Biochemist: The site mixes aromatic and aliphatic side chains with polar and charged ones, largely on beta strands. How does a nanobody cover the greasy parts without stranding the polar groups? Our target is a two-component regulator propeller domain-containing protein from the Terrabacteria group, possibly just one domain of it.

The target sequence is: GLPVGHVTKFFKDSQGFLWVGSDNGLARFDGSNVVHYLTGNKDSVQTNGSFIHNILEDKKNNLWIFTNKSLCYYQRSLNKIHF

The starting nanobody is: QVQLVESGGGLVQAGGSLRLSCAASGNIRDIGMVGWYRQTPGSQRELVATIIINKSDSAGNTNYVDSVKGRFTISGDNAKNTVYLQMSSLKPEDTAVYYCNLEQWDYTEGKILKYWGQGTQVTVSS

Predicted complex (target, then binder):
């Protein structure tokens, strides 16, 4: 499940996913499954700095993800976050 | 591509105020993130504040590090492609070179592009 009290942003995208930004990364939720992004187990540099400030969707249905460290871009077709 | 020019630095007494400007020119996208960073000799650049730039929505999200909350305000003027840092209640420990940074997604190259200005010195005397 998602940690309570760590959430900084909720965003429902155009494809029906709920994105949950927190002070320790980002989660994608489809009602049944949770996929984690930008957490500590991906990169030690991200463990203390992945505070998600905001999430916006572009016209290509990909996402801009704004963090305390950088702008990130989620490319849906590749399921990949660019830094 | 993009050039960033900081201005507004200088010498100020403790308790005083300064307003820094970061003017951007070149290929500026509708969406981006601008940050102010500062650096003292012998240390790494540290984040001070960020603002989300969205030209279709003027309500930018701002964030600050704890040491400047309540004293510094970051703001933007989309018409001028300029971001400001209003610094108030300045302390000697705020002395540093201040840099602005712009990050934006390049749809052609498929990558985040990062730009830095050359910096502006802020010196706070006791």
């Amino acid at each position: 499940g998602l940690p309570v009290g760590h959430v900084t942003k909720f965003f429902k995208d155009s494809q029906g996913f709920l994105w949950v930004g927190s002070d320790n990364g980002l989660a994608r939720f489809d009602g049944s499954n949770v996929v984690h992004y930008l957490t500590g187990n991906k990169d030690s540099v991200q463990t203390n700095g992945s505070f998600i400030h905001n999430i916006l969707e572009d016209k290509k249905n990909n996402l801009w993800i704004f963090t305390n460290k950088s702008l990130c871009y989620y490319q849906r077709s590749l399921n990949k976050i660019h830094f | 591509q993009v050039q960033l020019v900081e201005s507004g630095g200088g010498l100020v007494q403790a308790g005083g105020s300064l307003r820094l400007s970061c003017a951007a020119s070149g290929n500026i996208r509708d969406i981006g993130m601008v940050g102010w960073y500062r650096q003292t000799p012998g240390s790494q650049r540290e984040l001070v504040a960020t603002i989300i730039i969205n030209k279709s929505d003027s309500a930018g999200n701002t964030n600050y590090v704890d040491s400047v909350k309540g004293r510094f305000t970051i703001s933007g003027d989309n018409a001028k492609n300029t971001v400001y840092l209003q610094m108030s209640s300045l302390k000697p420990e705020d002395t540093a070179v201040y840099y602005c940074n712009l990050e934006q997604w390049d749809y052609t190259e498929g990558k985040i592009l990062k730009y830095w200005g050359q910096g502006t010195q802020v010196t706070v005397s006791s």

Structural biologist: It has to match both shape and hydrogen bonding. All the structures and binding effects here are computed, and none is measured. Numbering runs sequentially along each chain, with no antibody scheme. Substitutions are always in the binder, and each step is built on and compared with the best design so far.

Biochemist: What does Y107M, in CDR3, do?

Structural biologist: Predicted binding is far weaker. The tyrosine hydrogen-bonds to the target's D58 and rests against D58, K60, W64 and Y73. Methionine has neither ring nor hydroxyl, and no reliable binding mode emerges.

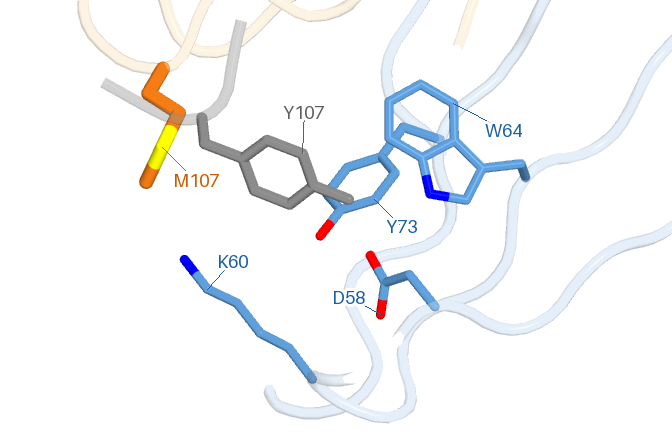
Y107M with target residues D58, K60, W64 and Y73; in close-ups the old side chain is gray, the new one orange and the target's residues blue. Here and below, any dashes link polar atoms that lie close in one sampled model; a bond that most other predictions lack is treated as absent in the text.

Biochemist: And W105M, in the same loop?

Structural biologist: It ranks far worse. The tryptophan lies against the target's Y73 and H82, whereas the methionine variant cannot be placed with confidence. A flexible chain probably cannot replace that broad, flat surface.

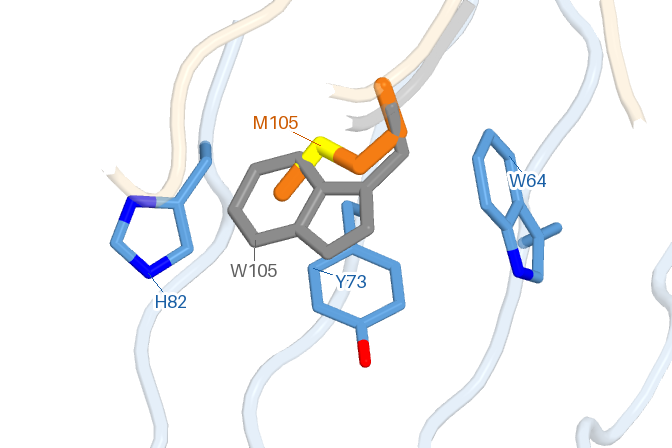
W105M with target residues W64, Y73 and H82.

Biochemist: What about Y107F?

Structural biologist: Predicted affinity is much lower, again without a dependable pose. Only the hydroxyl is removed, which suggests that its hydrogen bond to the target's D58 matters and a ring alone is insufficient.

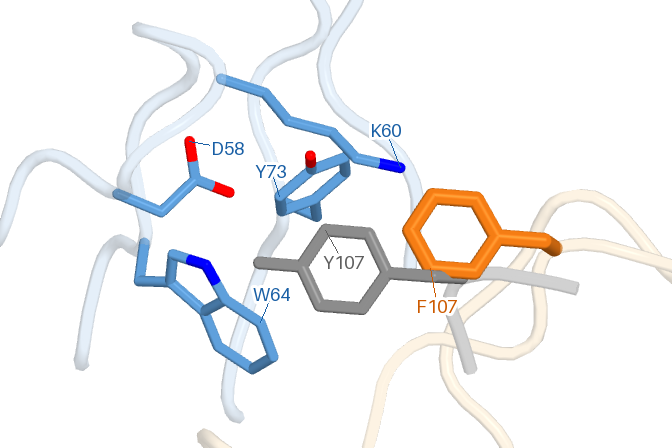
Y107F with target residues D58, K60, W64 and Y73.

Biochemist: How does the charge reversal E103K, in CDR3, fare?

Structural biologist: It is predicted to weaken binding. Glutamate touches the target's S70 and L71 and hydrogen-bonds to the L71 backbone. Lysine, which cannot accept a hydrogen bond, keeps only the L71 packing. The binder's N61 also loses its bond to target N54, and Y107 its packing on target D58.

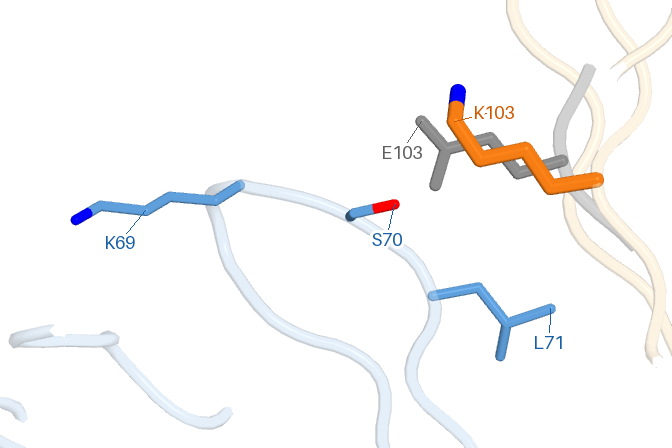
E103K with target residues K69, S70 and L71.

Biochemist: What happens with Y107R?

Structural biologist: The variant is predicted to bind far worse and has no trustworthy pose. Arginine could in principle pair with the target's D58, but the site seems to need tyrosine's ring and hydroxyl together.

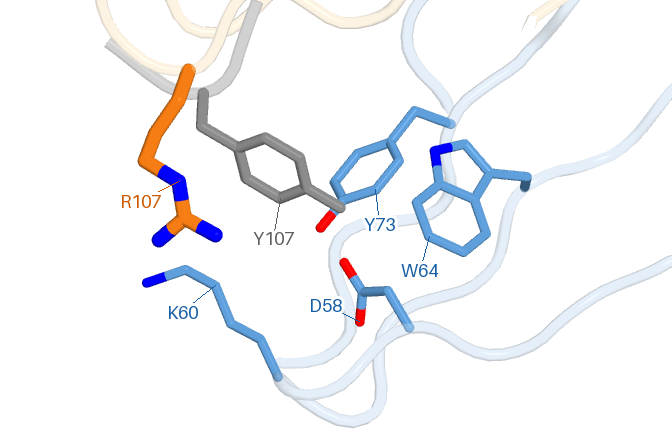
Y107R, laid onto the earlier design's pose, with target residues D58, K60, W64 and Y73.

Biochemist: And I112H, further along CDR3?

Structural biologist: Predicted binding is much weaker. Isoleucine sits against the target's L71, C72 and F83, while histidine only grazes S70, L71 and F83. The binder's W105 gains contact with target F83, but N61 loses its hydrogen bond and Y107 slips off target D58 and K60. A polar ring apparently fits this greasy patch poorly.

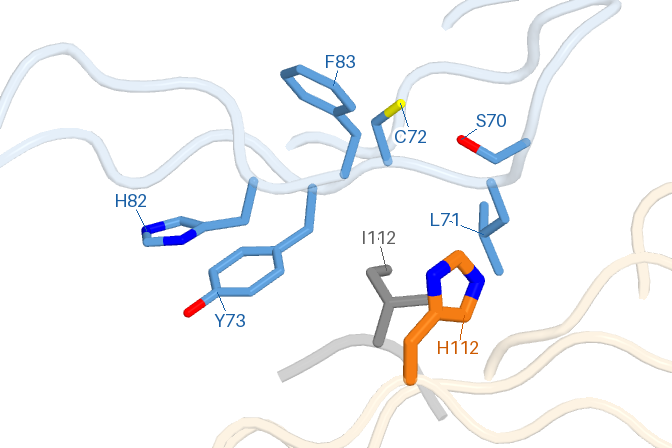
I112H with target residues S70, L71, C72, Y73, H82 and F83.

Biochemist: The next step combines M33Q in CDR1, I52L in CDR2, and Y107F and G110N in CDR3. What comes of it?

Structural biologist: It ranks far worse, with no credible pose. Originally, M33 covers the target's F66, S70 and L71, I52 meets its N54 and F66, and G110 skims its H82. Y107F is damaging alone and could suffice, so the others cannot be judged.

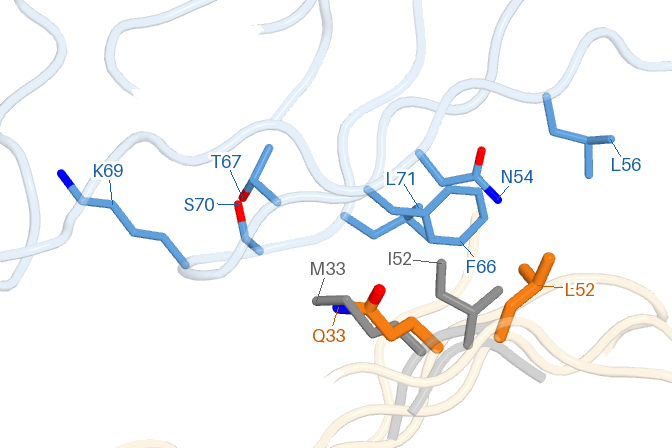
M33Q and I52L with target residues N54, L56, F66, T67, K69, S70 and L71.

Biochemist: What about N54I in the binder's CDR2?

Structural biologist: Predicted affinity is essentially unchanged. Asparagine scarcely reaches the target's L56, and isoleucine packs against it, yet the added hydrophobic contact brings no evident gain. The starting design remains the best design so far.

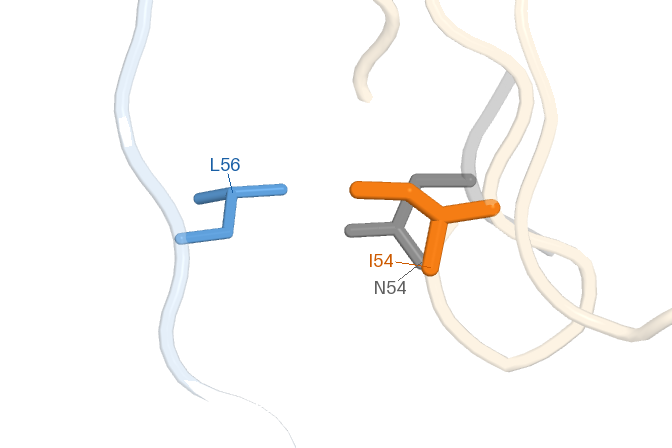
Binder substitution N54I with target residue L56.

Biochemist: What does G110E do?

Structural biologist: It is predicted to strengthen binding. Glycine only brushes the target's H82, whereas glutamate reaches its Q75 and forms a hydrogen bond. A carboxylate suits that amide, which plausibly explains the gain. G110E is carried forward.

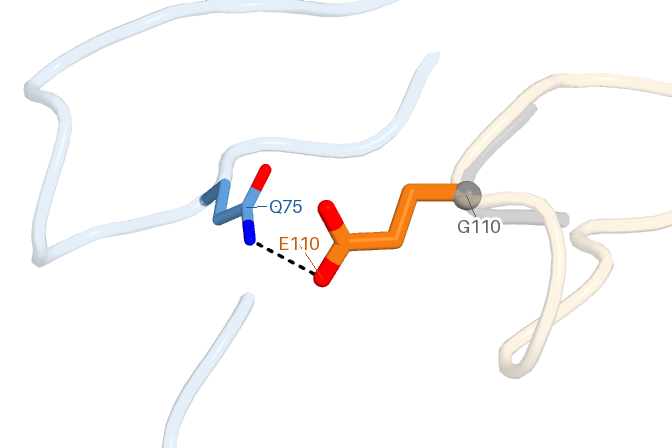
G110E with target residue Q75.

Biochemist: And M33R?

Structural biologist: Predicted affinity is higher. Arginine keeps methionine's packing on the target's F66, S70 and L71 and adds hydrogen bonds to the backbone of T67 and N68. Its long stem seems to do the greasy work while its tip donates to carbonyls. The binder's framework L47 now touches target N68, although N61 loses its bond to target N54. M33R joins G110E.

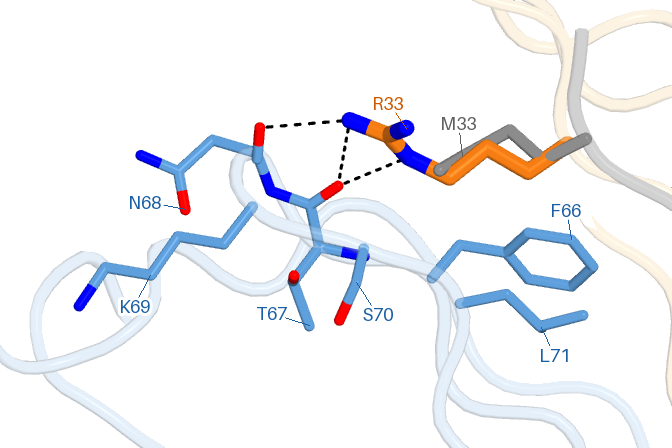
M33R with target residues F66, T67, N68, K69, S70 and L71.

Biochemist: How does I112R turn out?

Structural biologist: It is predicted to bind far worse, and no convincing pose appears. A long, charged side chain replaces the isoleucine resting on the target's L71, C72 and F83. As with histidine, extra size and polarity seem unwelcome.

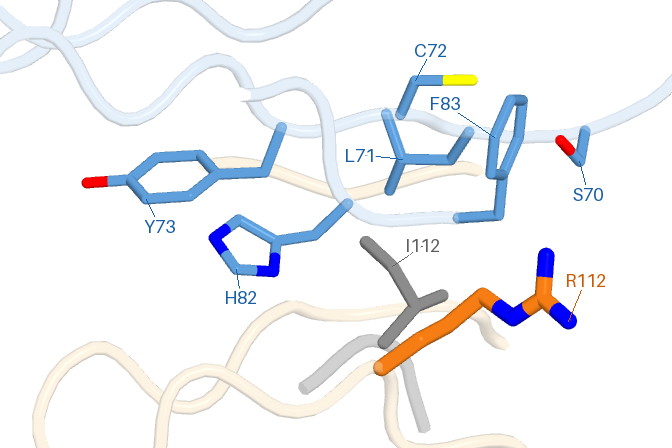
I112R with target residues S70, L71, C72, Y73, H82 and F83.

Biochemist: What about R33Q?

Structural biologist: Predicted binding is weaker. Glutamine retains only the contact with the target's F66, giving up S70, L71 and the backbone bonds. The binder's N61 regains its hydrogen bond, but L47 leaves target N68. Glutamine probably lacks the reach, so R33 stays.

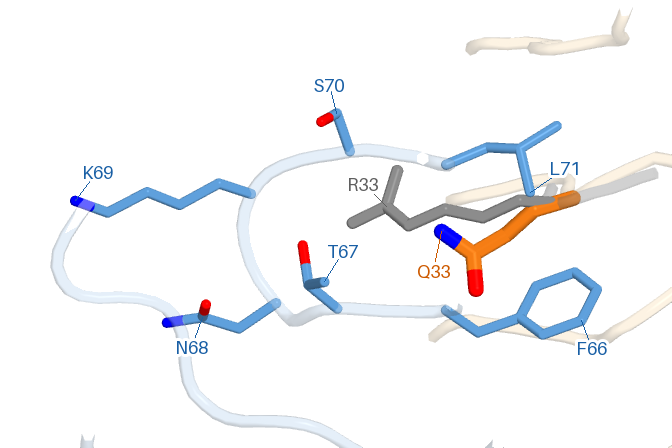
R33Q with target residues F66, T67, N68, K69, S70 and L71.

Biochemist: And I31F, in CDR1?

Structural biologist: That ranks much worse. Isoleucine leans on the target's W64; phenylalanine instead meets its H53, N54 and F66, and the nanobody binds in a different pose. The ring may be too bulky for the original arrangement.

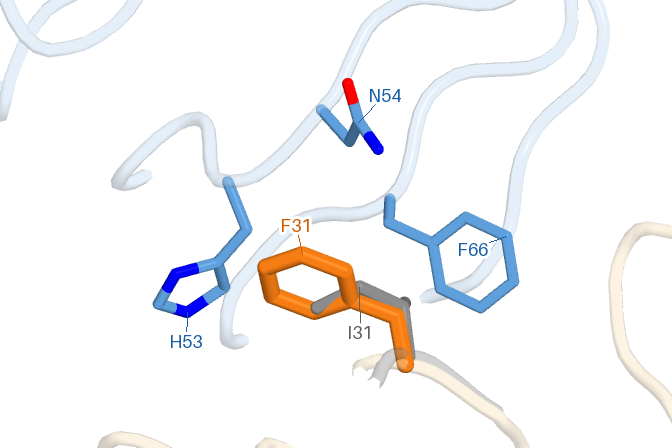
I31F, with the old binder laid onto the new pose, and target residues H53, N54 and F66.

Biochemist: What follows from R29F, I31V and G32A in CDR1, together with I112V?

Structural biologist: The combination is predicted to bind better, and all of it is carried forward. V31 touches the target's F66 as well as W64. V112 keeps the target's L71 and F83 and trades C72 for H82. Position 29 has no persistent contact before or after, and position 32 still only grazes target F66. The valines may fit more neatly, but no single substitution can be credited.

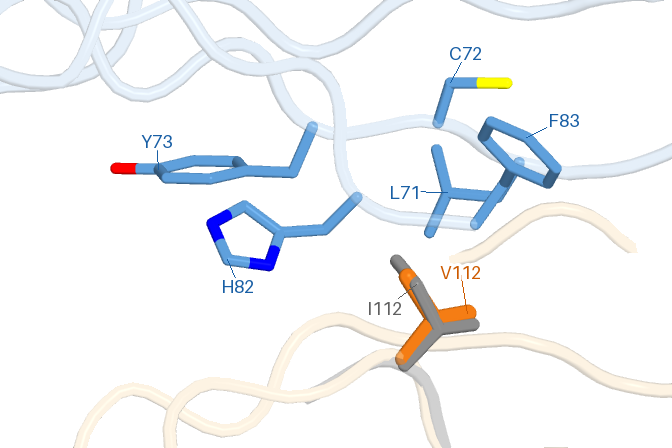
I112V with target residues L71, C72, Y73, H82 and F83.

Biochemist: What does E103Y do?

Structural biologist: Predicted affinity is lower. Tyrosine still touches the target's S70 and L71, but hydrogen-bonds to the backbone of K69 instead of L71. The binder's R33 gains a bond to the target's S70 backbone, while V112 loses contact with L71. The new bonds apparently fail to offset the losses at L71.

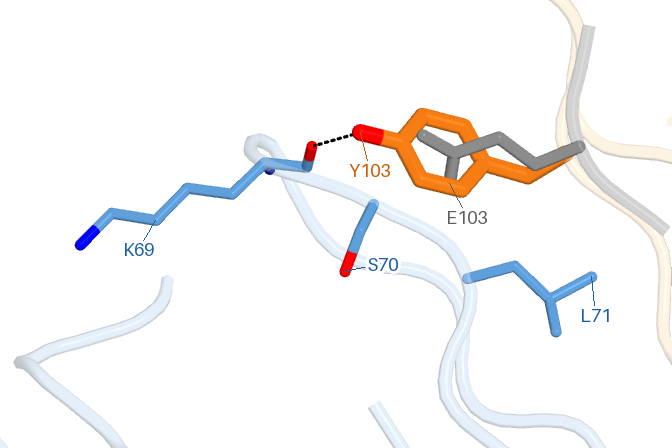
E103Y with target residues K69, S70 and L71.

Biochemist: And E103D?

Structural biologist: It ranks about the same, and E103 stays. Aspartate keeps the packing and backbone bond at the target's L71, though it loses S70, and the binder's V112 again comes off L71. Set beside lysine and tyrosine, this suggests that the carboxylate's backbone bond matters more than chain length.

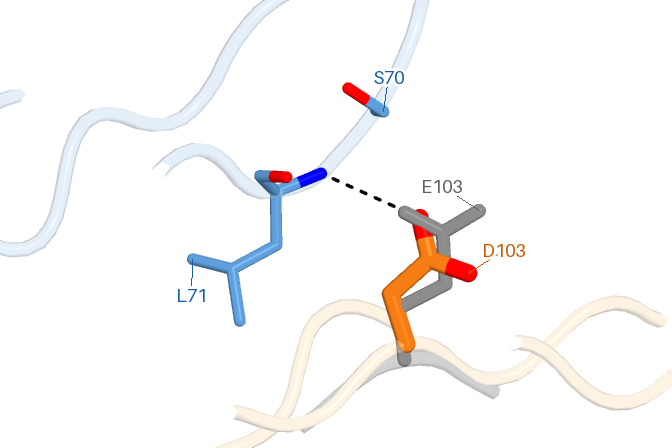
E103D with target residues S70 and L71.

Biochemist: What about A32L, R33I, Y107L and E110D together?

Structural biologist: Predicted binding is far weaker, and the pose is unresolved. Isoleucine and leucine cannot make the side-chain hydrogen bonds that R33 and Y107 form with the target's backbone and D58. The aspartate may fall short of its Q75, and L32 adds bulk near its F66. Losing Y107 is a likely culprit, but the effects cannot be separated.

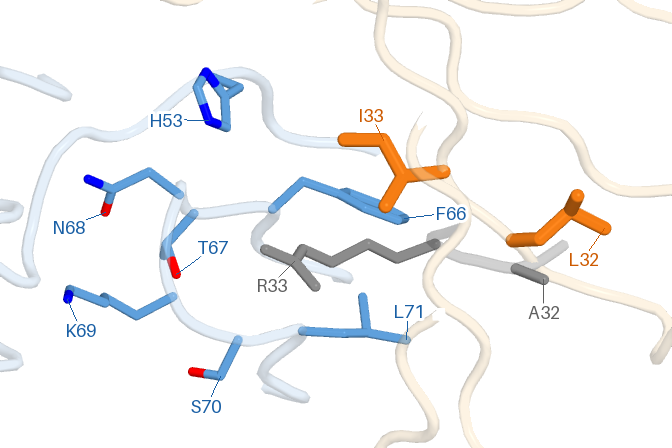
R33I and A32L with target residues H53, F66, T67, N68, K69, S70 and L71.

Biochemist: How does W105K fare?

Structural biologist: It is predicted to weaken binding greatly. Lysine keeps the target's Y73 but exchanges H82 for W64, and the binder's Y107 stops packing against target D58, K60 and Y73. Together with the methionine result, this suggests that the tryptophan both covers the target and helps hold CDR3 in place.

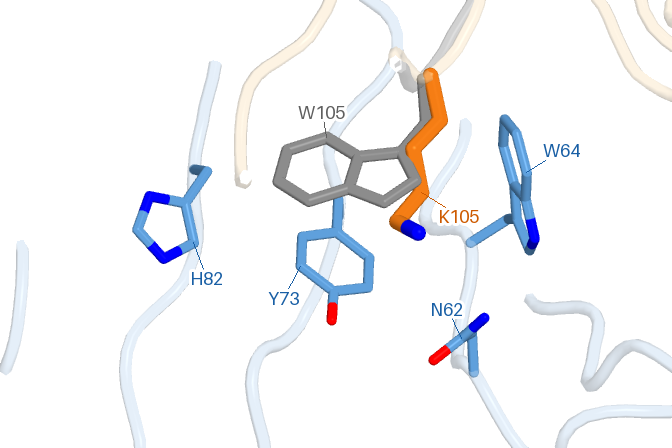
W105K with target residues N62, W64, Y73 and H82.

Biochemist: Which design is best overall?

Structural biologist: The one carrying R29F, I31V, G32A, M33R, G110E and I112V. It is predicted to bind far better than the start, with a confidently modelled interface.

Its sequence is: QVQLVESGGGLVQAGGSLRLSCAASGNIFDVARVGWYRQTPGSQRELVATIIINKSDSAGNTNYVDSVKGRFTISGDNAKNTVYLQMSSLKPEDTAVYYCNLEQWDYTEEKVLKYWGQGTQVTVSS

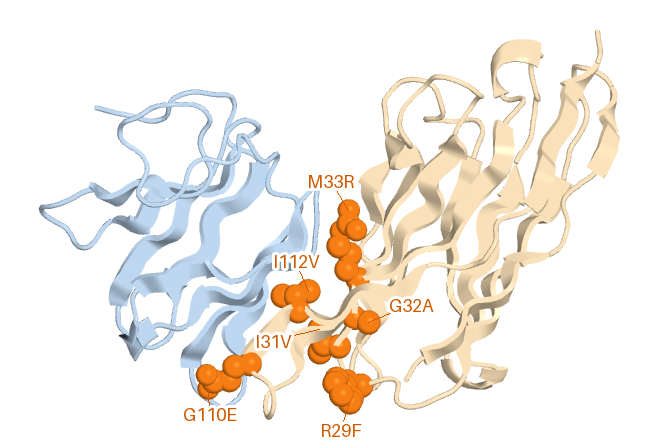
The final complex, with the target pale blue, the binder pale orange and the side chains that differ from the start as orange spheres.

Biochemist: So what does this target want from a binder?

Structural biologist: In CDR3, the predictions favor tyrosine at 107, bonding to the target's D58, and tryptophan at 105, against its Y73 and H82. They also favor a carboxylate at 103 for the target's L71 backbone, glutamate at 110 for its Q75, and a compact, branched hydrophobe at 112 for its L71 and F83.

In CDR1, they favor a similar hydrophobe at 31, on the target's W64 and F66, and arginine at 33, which packs while bonding to its T67 and N68 backbone. Around these, the binder's L47, I52, N61 and N63 meet the target's N68, F66, N54 and H53, although their individual contributions are untested.

The predictions argue against replacing Y107 or W105, a bulky ring at 31, large polar side chains at 112, glutamine at 33, and lysine or tyrosine at 103.